Biochemist: The target is a YecA family protein from unclassified Nitrosomonas, possibly only one domain of it. The binder is an 81-residue minibinder.
Target sequence: MSEADYDQLSLFLDRFKHELAMNLEMLDGFFTALHCSPEIMPPSTYFPEIWGDGEMPDDEAFENDQQAEIFVKLLLRHWNDVLHRLKNEKVFLPIIFSDESGESFSGNDWAKGFMRGTEFHRADWLDLMDNEEEGGALVAIFALFYEHDPDPSMRPYKEPVSEELREKLLINLSAGVMHIYRYFEPQRKMASQLARQTGTLRREQAKTGRNAPCPCGSGKKYKKCCGEVTLH
Starting binder sequence: GAEEIQKELEKLQKQIRELQKQVEEVQKNPDAPDAKEKIKKILKKMGKVLKKLFKVVKKNDLPMEYYPGYKLFYMVQKQSL

Predicted starting complex, target first:
């Protein structure tokens, strides 16, 4: 992803008017949580959260099909970029923007996006939160999520959070993300292995069927079969 | 069903908020010689209530936001001991 690609992606995201629609910072947190999760969700499952209503965006969001295709391409490139940052075993650097109103590098939107990503695997994320040895990896992310909560009892620190404390929270966020990624890795490996075994069994069953009944062999192309299975 | 779950959530959340207030009251005089021991006792009670809240949230597949804020307070306070 180039800087120009991120600028274009951010402009597309700004077209969504729903109060829950994501900006680029929220999207980076959201994709990070999904990549950390025990099972990787297909785009058809997680894309609706990006524009906020759980539905396809209104036709007015895009002037034509070409804009929609560019947007989806940029989303998938960012999705892969987040995975690349997680796998390199370097320091994970979240995409966090300064507020033009003078609030610099808060991280609150990133944490909001991350939290929305945990909703796809509630039981597994709750188990992590309850784990006395491992749950500490979530503390910085939750501290940023709740920093300005309307209920003062949810705020872990009194406002204003000092620049020094915010720097520590952002460092701990990066370290926590890497810890969480490794924590769920055995489950992700198991889910991937099961998916490959299931795909192998489907292929073998198709081979025991006759070659003539294949929908692709009836003059229809792969895309009609994939039209029912193209949730990638 | 849903009415019973909501009543239990409200009861547990109220118990946690009362314990949070007790921690904050002790923290008004953090240099008091028994402050750390008082906070330890309050957090022990809070941990028990948090385990009950965790079970309710997980068993009923409730939104994630019902649990982490209450757990976060506990974790931050425990780290400060």
């Amino acid at each position: 992803m180039s800087e120009a690609d991120y600028d274009q992606l951010s402009l597309f995201l700004d077209r969504f008017k729903h109060e829950l629609a994501m900006n680029l910072e929220m999207l980076d947190g959201f994709f990070t949580a999904l990549h950390c999760s025990p099972e990787i969700m297909p785009p058809s499952t997680y894309f609706p959260e990006i524009w906020g209503d759980g539905e396809m965006p209104d036709d007015e969001a895009f002037e034509n099909d070409q804009q929609a295709e560019i947007f989806v391409k940029l989303l998938l490139r960012h999705w892969n970029d987040v995975l690349h940052r997680l796998k390199n075993e370097k320091v994970f650097l979240p995409i966090i923007f300064s507020d033009e109103s003078g609030e610099s590098f808060s991280g609150n939107d990133w944490a909001k996006g991350f939290m929305r990503g945990t909703e796809f695997h509630r039981a597994d994320w709750l188990d992590l939160m309850d784990n006395e040895e491992e749950g500490g990896a979530l503390v910085a992310i939750f501290a940023l999520f709740y920093e300005h909560d309307p209920d003062p009892s949810m705020r872990p620190y009194k406002e204003p959070v000092s620049e020094e404390l915010r720097e520590k929270l952002l460092i701990n966020l990066s370290a926590g993300v890497m810890h969480i990624y490794r924590y769920f890795e055995p489950q992700r490996k198991m889910a991937s292995q099961l998916a490959r075994q299931t795909g192998t069994l489907r292929r073998e069953q198709a081979k025991t069927g006759r070659n003539a009944p294949c929908p692709c062999g009836s003059g229809k192309k792969y895309k009609k079969c994939c039209g029912e299975v193209t949730l990638h | 069903g849903a009415e019973e779950i909501q009543k239990e959530l409200e009861k547990l959340q109220k118990q946690i908020r009362e314990l949070q207030k007790q921690v904050e009251e002790v923290q008004k005089n953090p240099d008091a010689p028994d402050a750390k021991e008082k906070i330890k006792k309050i957090l022990k009670k809070m941990g028990k209530v948090l385990k009950k809240l965790f079970k309710v949230v997980k068993k009923n597949d409730l939104p994630m936001e019902y649990y982490p804020g209450y757990k976060l307070f506990y974790m931050v306070q425990k780290q400060s001991l």
What does the binding site look like?

Structural biologist: It is mostly helical. Target residues Leu126, Met129, Phe142 and Tyr146 form a greasy surface, with Met115 and Val139 nearby. Acidic Asp127 and Asp130 line one side, Arg122 and Glu119 sit close by, and a loop adds Pro156. The binder meets this mainly with its second and third helices. Structures and outcomes here are all computed, so every verdict is a predicted change in binding, not a measured one. Whether any design really binds is unknown.

Biochemist: The first round pairs phenylalanine 54 to tyrosine, on helix 2, with proline 63 to aspartate, in the loop before helix 3. Should the pair be considered a gain-of-binding variant?

Structural biologist: No, it is predicted to lose binding, by a large margin, so the starting design remains the incumbent. There, Phe54 lies against target Leu126 and Asp130, while Pro63 only grazes Glu119 and Arg122. With both changes the model finds no reliable placement for the binder, so there are no new contacts to explain the drop, and neither change can be singled out.

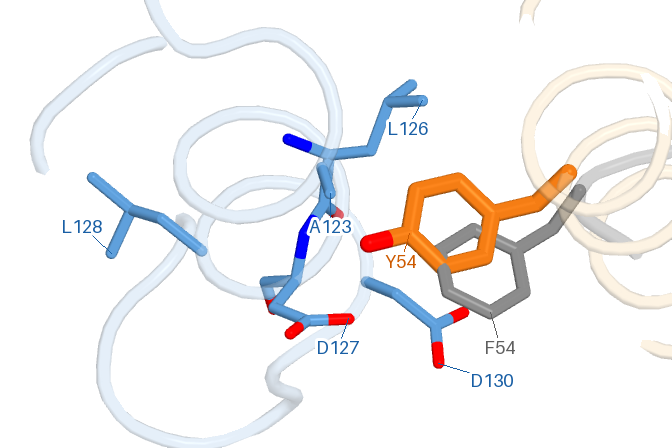
Phenylalanine 54 to tyrosine, laid onto the earlier design's pose, with the old side chain in gray, the new one in orange and target residues including Leu126, Asp127 and Asp130 in blue. In every panel, a dashed line is a polar contact in that particular model; the text goes by what most predictions agree on, which may be fewer bonds.

Biochemist: Next, lysine 58 to arginine on helix 2 and leucine 72 to isoleucine on helix 3. If that variant were made, would it lose grip on the target?

Structural biologist: No, its grip is predicted to tighten, and both changes carry forward. Arg58 keeps the lysine's salt bridge with target Asp127 and its contact with Leu126, and adds Ala123. Ile72 still covers Val139, Phe142 and Pro156, trading Tyr146 for Met129 and Ala143. Arginine's larger side chain, with the same charge, probably suits this mixed greasy and acidic edge, though the pair was tried together.

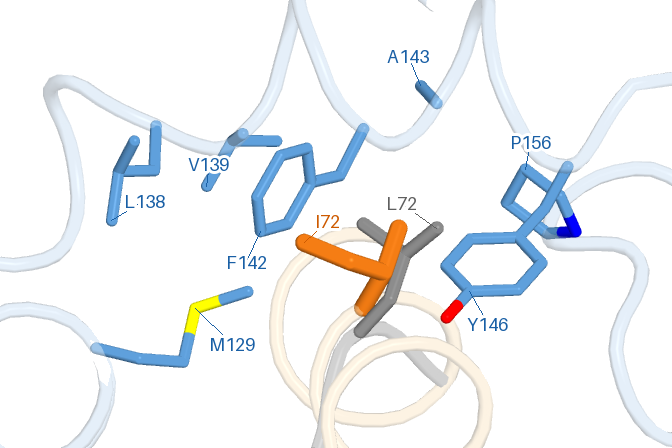
Leucine 72 to isoleucine, shown with target residues Met129, Val139, Phe142, Ala143, Tyr146 and Pro156.

Biochemist: Now proline 68 to arginine and tyrosine 70 to lysine, both on helix 3. Should this pair be avoided?

Structural biologist: Yes, predicted binding drops sharply, and the incumbent stands. Pro68 sits against target Met129, Phe142 and Tyr146, and Tyr70 against Met154. The variant gets no trustworthy pose. A likely reason is that two positive charges replace uncharged side chains facing a largely greasy surface.

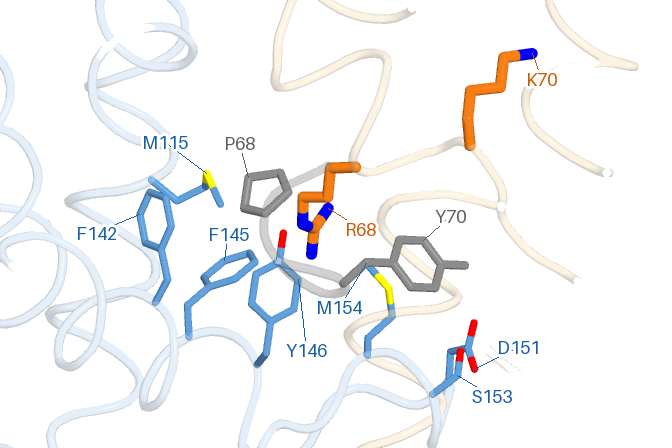
Proline 68 to arginine and tyrosine 70 to lysine, laid onto the earlier design's pose, near target residues Phe142, Tyr146 and Met154.

Biochemist: Phenylalanine 54 to tyrosine returns, this time with proline 68 to phenylalanine. What does that do to binding?

Structural biologist: It is predicted to strengthen binding, and the pair joins the incumbent. Tyr54 keeps Leu126 and Asp130 and adds a hydrogen bond to target Asp127. Phe68 keeps the proline's three contacts and reaches Met115, Trp125 and Leu126 as well. Some of Met64's contacts are lost, including a backbone hydrogen bond to Glu119. The larger aromatic ring at 68 probably covers more of the greasy surface, but the two changes aren't separated.

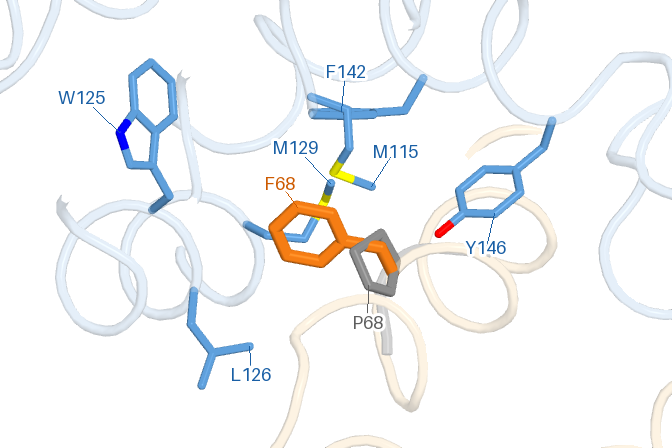
Proline 68 to phenylalanine, shown with target residues Met115, Trp125, Leu126, Met129, Phe142 and Tyr146.

Biochemist: What do arginine 58 to tyrosine and tyrosine 67 to asparagine, on helices 2 and 3, do to the binder's affinity for the target?

Structural biologist: They are predicted to lower it, and by a lot; neither is kept. Arg58 had its salt bridge with Asp127, but Tyr58 touches only Ala123. Tyr67 had rested on Leu126 and Met129 and hydrogen-bonded to Asp130, while Asn67 holds no steady contact. The whole pose shifts too, and Lys51 loses its salt bridge with Asp130. Losing a positive charge beside acidic residues probably hurts, as does losing an aromatic ring.

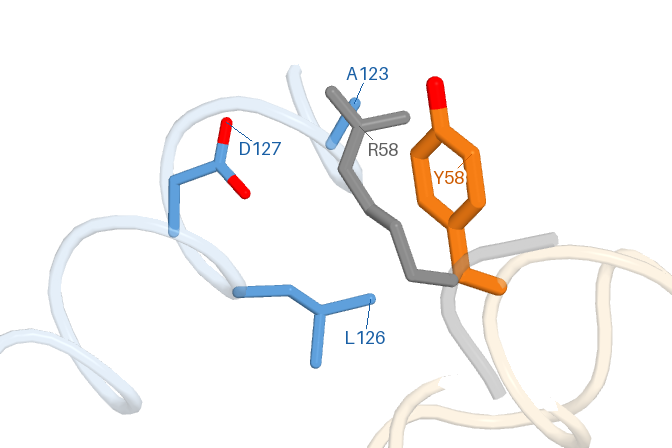
Arginine 58 to tyrosine, shown with target residues Ala123, Leu126 and Asp127.

Biochemist: Tyrosine 67 to alanine comes with isoleucine 72 to leucine. Is this a gain-of-binding variant?

Structural biologist: No, a large loss is predicted, and the incumbent is unchanged. Ala67 just brushes Leu126, giving up Met129 and the hydrogen bond to Asp130. Leu72 swaps Met129 and Ala143 for Tyr146 but keeps Val139, Phe142 and Pro156. The cut from tyrosine to a tiny side chain looks the likelier cause, though the round doesn't isolate it.

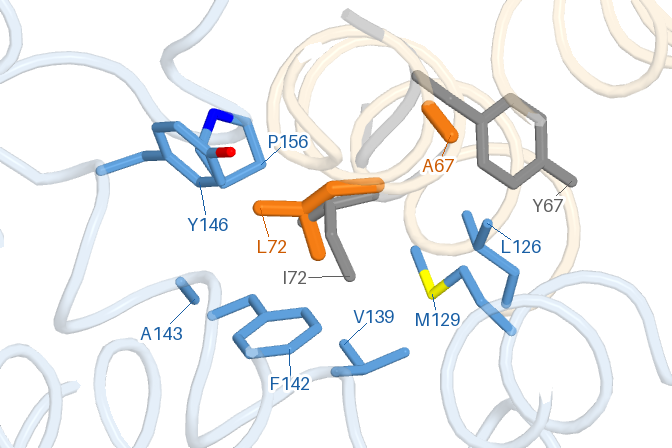
Tyrosine 67 to alanine and isoleucine 72 to leucine, shown with target residues Leu126, Met129, Val139, Phe142, Tyr146 and Pro156.

Biochemist: Consider glutamate 65 to lysine and lysine 71 to arginine, both on helix 3. Would that variant lose its grip?

Structural biologist: Yes, its grip is predicted to loosen, so neither change is adopted. Glu65 lies against Met115, uncomfortably near the like-charged target Glu119; Lys65 makes only glancing contacts. Arg71 keeps Met129 and adds hydrogen bonds to the backbone of Met129 and Asp130. On paper that looks like a gain, so the contacts don't really explain the result.

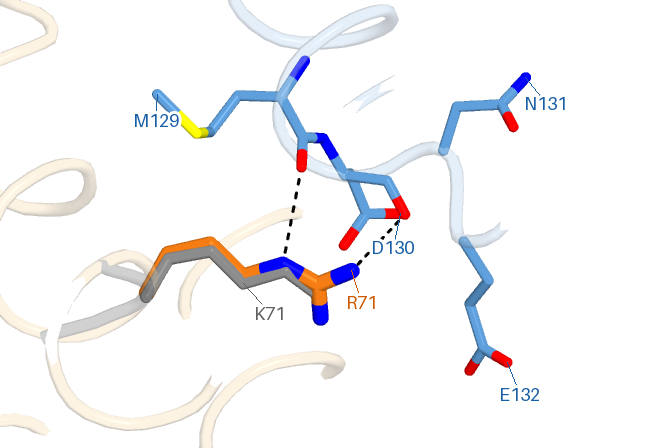
Lysine 71 to arginine, shown with target residues Met129, Asp130 and Glu132.

Biochemist: Proline 63 to aspartate is back, now with isoleucine 72 to leucine. Should it be avoided?

Structural biologist: No, the pair is predicted to boost binding, and both changes enter the incumbent. Leu72 again exchanges Met129 and Ala143 for Tyr146. Leu62 gains a backbone hydrogen bond to target Arg122, and Met64 now touches Leu126. Asp63 itself sits near like-charged Glu119, so its direct contacts don't account for the gain. The same aspartate was in the failed first round, which suggests its effect depends on the rest of the design.

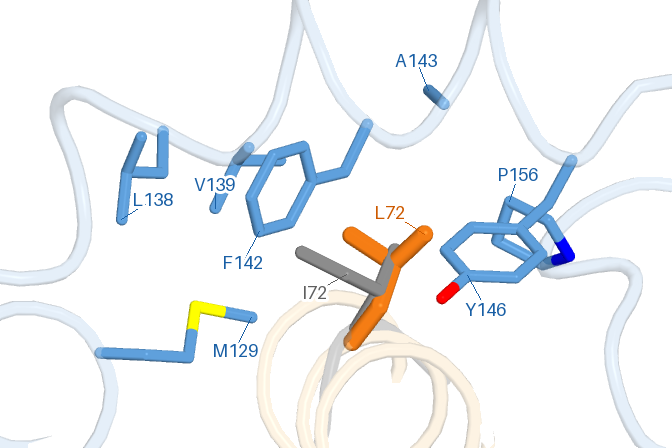
Isoleucine 72 to leucine, shown with target residues Met129, Val139, Phe142, Ala143, Tyr146 and Pro156.

Biochemist: What do tyrosine 54 to arginine and phenylalanine 73 to valine, on helices 2 and 3, do to binding?

Structural biologist: They are predicted to weaken it, and the incumbent holds. Arg54 forms salt bridges with Asp127 and Asp130 but leaves Leu126, and Lys51 loses its own salt bridge with Asp130. Val73 touches Met154 and Pro156, where Phe73 merely skimmed Arg155. The new charge pairs may not repay the lost aromatic contact.

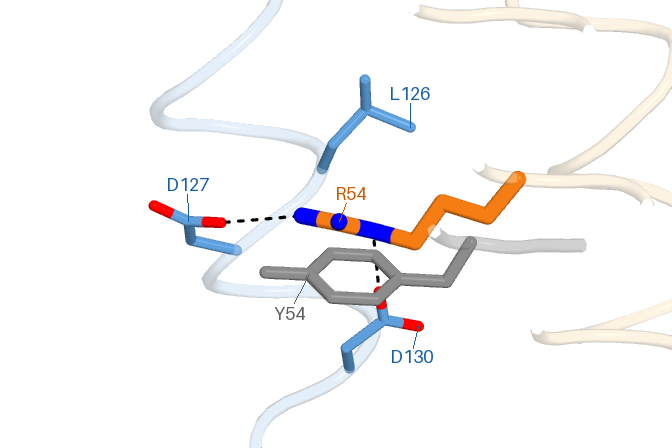
Tyrosine 54 to arginine, shown with target residues Leu126, Asp127 and Asp130.

Biochemist: And aspartate 61 to asparagine, in the loop, with leucine 72 to alanine? What happens to affinity?

Structural biologist: It is predicted to fall, so both are dropped. Asn61 keeps the backbone hydrogen bond to target Arg122, but being neutral, it replaces the salt bridge with a hydrogen bond. Ala72 retains only Pro156, losing Val139, Phe142 and Tyr146. Less charge pairing and less greasy cover both plausibly contribute.

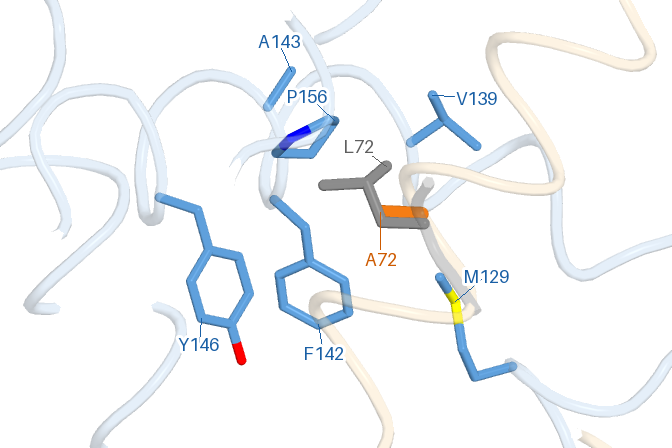
Leucine 72 to alanine, shown with target residues Val139, Phe142, Tyr146 and Pro156.

Biochemist: Glutamine 15 to glutamate, on helix 1, is joined by phenylalanine 68 to methionine. Does this one gain binding?

Structural biologist: No, it is predicted to lose binding, and the incumbent stays. Residue 15 has no steady target contact before or after. Met68 keeps Trp125, Met129, Phe142 and Tyr146 but gives up Met115 and Leu126, and Leu62's backbone hydrogen bond to Arg122 disappears. Loss of the aromatic ring is the likelier reason, though not a proven one.

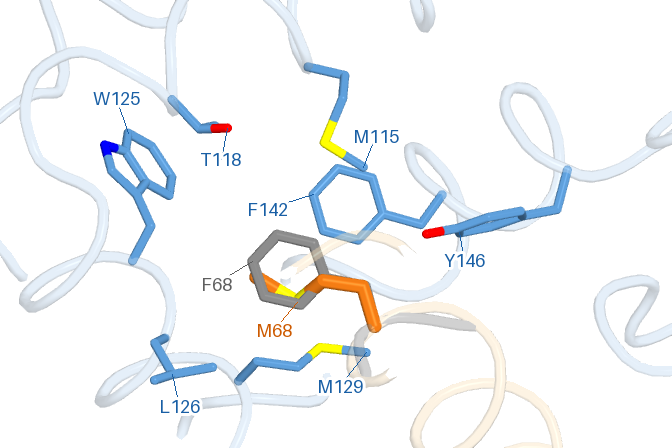
Phenylalanine 68 to methionine, shown with target residues Met115, Trp125, Leu126, Met129, Phe142 and Tyr146.

Biochemist: What if methionine 64 becomes glutamate and phenylalanine 68 becomes tryptophan, both on helix 3? Does the grip suffer?

Structural biologist: Yes, it is predicted to loosen greatly, and neither change is kept. Met64 had touched Arg122 and Leu126; Glu64 holds nothing steadily. Trp68 keeps most of the phenylalanine's contacts and adds Arg122, but loses Met115. Asp61's salt bridge with Arg122 also goes. Putting a charge where a greasy side chain met Leu126 is a likely cost, but the tryptophan may share the blame.

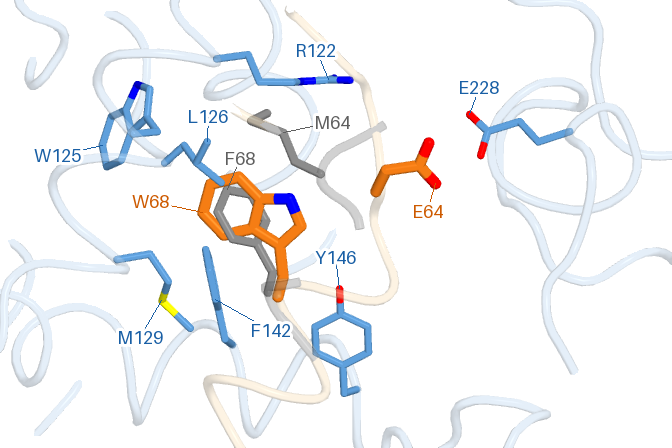
Methionine 64 to glutamate and phenylalanine 68 to tryptophan, with the old binder laid onto the new pose, near target residues Arg122, Trp125, Leu126 and Phe142.

Biochemist: Tyrosine 54 to lysine, with phenylalanine 68 to leucine: one to avoid?

Structural biologist: Yes, predicted binding drops steeply, and the incumbent remains. Lys54 still lies along Leu126 and Asp130 and forms salt bridges with Asp127 and Asp130, yet Lys51 loses its salt bridge with Asp130. Leu68 keeps Met115, Phe142 and Tyr146 but loses Trp125, Leu126 and Met129. The smaller, non-aromatic side chain at 68 probably leaves greasy surface uncovered.

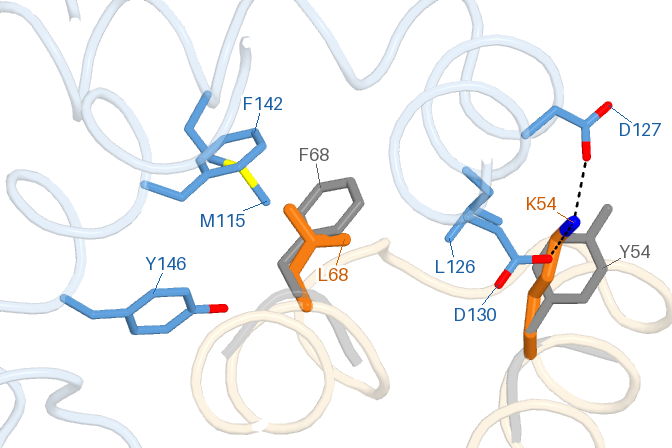
Tyrosine 54 to lysine and phenylalanine 68 to leucine, with the old binder laid onto the new pose, near target residues Leu126, Asp127, Asp130 and Phe142.

Biochemist: Lysine 71 to arginine is tried again, now beside arginine 58 to glutamine. What does that do?

Structural biologist: It is predicted to weaken binding, so the incumbent keeps Arg58 and Lys71. Neutral Gln58 loses the salt bridge with Asp127 and only skims Leu126. Arg71 again hydrogen-bonds to the backbone of Met129 and Asp130, and adds a salt bridge with Glu132. Those additions evidently don't rescue the pair; the missing charge at 58 is a reasonable suspect.

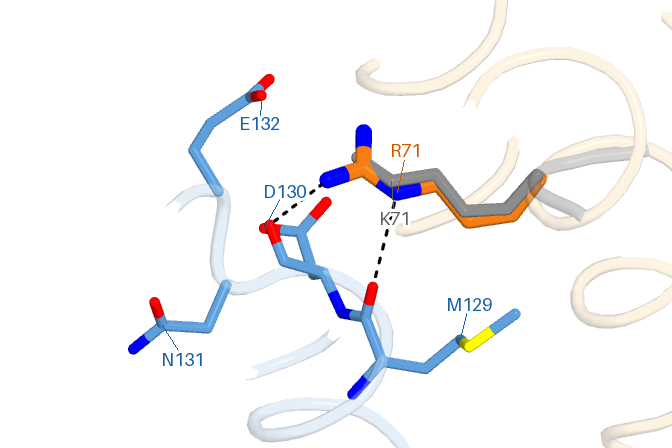
Lysine 71 to arginine, shown with target residues Met129, Asp130 and Glu132.

Biochemist: Then arginine 17 to alanine, on helix 1, and glycine 69 to histidine, on helix 3. Where does affinity go?

Structural biologist: Far down, according to the prediction, and both are rejected. Ala17 loses Arg17's contact with Ser153, and neighboring Gln20 lets go of Ser153 too. Gly69's backbone hydrogen bond to target Tyr146 gives way to His69 resting on Tyr146 and Met154. A bulky side chain where there was none may disturb this close contact.

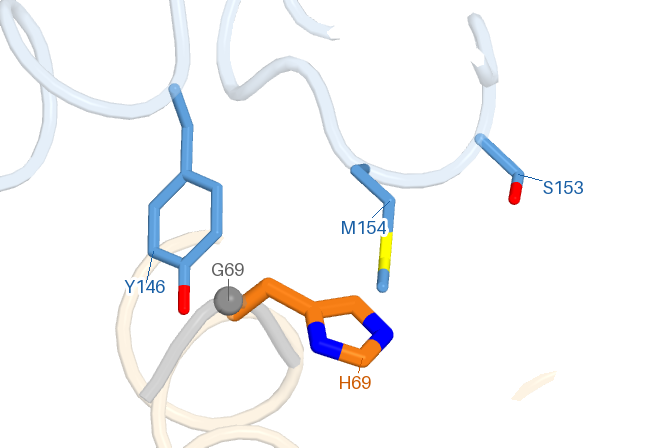
Glycine 69 to histidine, shown with target residues Tyr146, Ser153 and Met154.

Biochemist: Tyrosine 54 to histidine, again with phenylalanine 68 to leucine. Any gain in binding?

Structural biologist: No, a loss is predicted, and the incumbent is untouched. His54 keeps all of Tyr54's contacts, including the hydrogen bond to Asp127. Leu68 misses Trp125 and Leu126, and Leu62 loses its backbone hydrogen bond to Arg122. The contacts therefore point more toward position 68, without clearing the histidine.

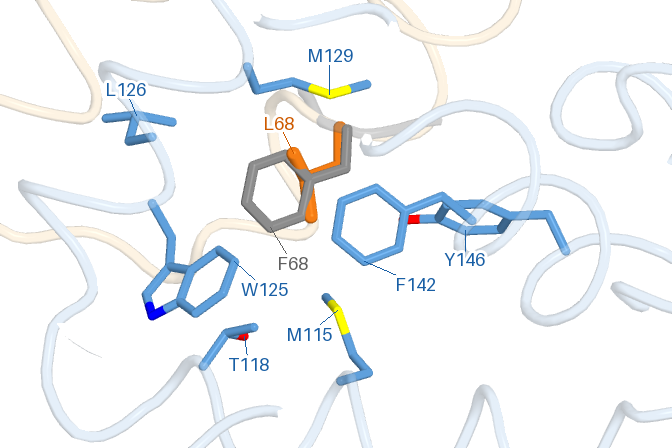
Phenylalanine 68 to leucine, alongside tyrosine 54 to histidine, shown with target residues Met115, Trp125, Leu126, Met129, Phe142 and Tyr146.

Biochemist: Arginine 58 to lysine restores the original residue, and phenylalanine 68 to leucine comes with it. Would the grip loosen?

Structural biologist: Yes, that is the prediction, and neither change is taken up. Lys58 keeps the salt bridge with Asp127 and the contact with Leu126. Leu68 once more lacks Trp125 and Leu126, and Glu65 loses its backbone hydrogen bond to Tyr146. Reduced greasy cover at 68 is again the likelier reason.

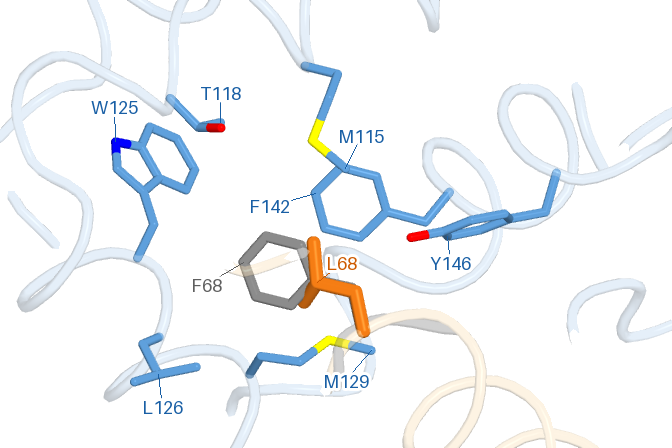
Phenylalanine 68 to leucine, alongside arginine 58 to lysine, shown with target residues Met115, Trp125, Leu126, Met129, Phe142 and Tyr146.

Biochemist: What about phenylalanine 68 to methionine together with leucine 72 to alanine? Should that be avoided?

Structural biologist: Yes, predicted binding drops, and the incumbent stands. Met68 picks up Phe145 but loses Trp125 and Leu126. Ala72 still touches Phe142 and Tyr146 but not Val139 or Pro156. Two smaller side chains probably cover less of the greasy surface.

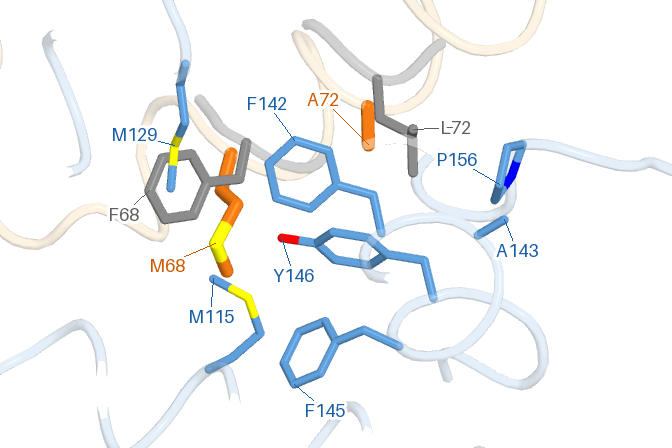
Phenylalanine 68 to methionine and leucine 72 to alanine, shown with target residues Met115, Met129, Phe142, Phe145, Tyr146 and Pro156.

Biochemist: So which design finishes as the overall best?

Structural biologist: The one set by the round that brought in Asp63 and Leu72. It differs from the start by Tyr54, Arg58, Asp63 and Phe68, since residue 72 went to isoleucine and back to leucine. It is predicted to bind far better than the starting design, with a confidently modelled interface.
Final binder sequence: GAEEIQKELEKLQKQIRELQKQVEEVQKNPDAPDAKEKIKKILKKMGKVLKKLYKVVRKNDLDMEYYFGYKLFYMVQKQSL

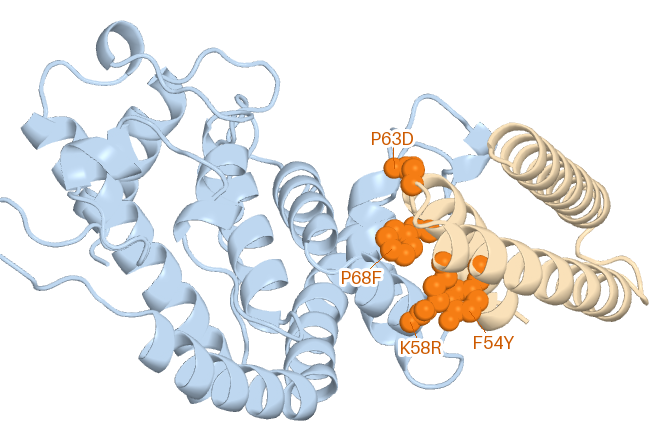
The whole final complex, with the target in pale blue, the binder in pale orange and the side chains that differ from the start as orange spheres.

Biochemist: What does this target want from a binder?

Structural biologist: The predictions favor a greasy core on helix 3. Position 68 wants phenylalanine: arginine, methionine, leucine and tryptophan all sit in losing pairs. Position 72 wants leucine or isoleucine, not alanine, and 64 seems to prefer methionine to a charged glutamate. Tyrosine at 67 looks valuable for combining greasy contact with a hydrogen bond to Asp130; both replacements come with large losses.

Around that core, charge should match the target. Arginine at 58 suits Asp127, with lysine a workable but apparently lesser choice. An acid at 61 suits Arg122. At 54, tyrosine is favored in the later designs, though it also appears in the failed first round, and extra positive charge there doesn't help. Keep glycine at 69, and treat Arg17 and Gln20 near Ser153 with care.

The things to avoid are charges buried against the greasy surface, shrunken side chains at 67, 68 or 72, and faith in contact tallies: arginine at 71 adds polar contacts, yet both its rounds lose. Aspartate at 63 helps only in company, for reasons the contacts don't show. Since every round changes two residues at once, these are leanings from predictions, not isolated effects.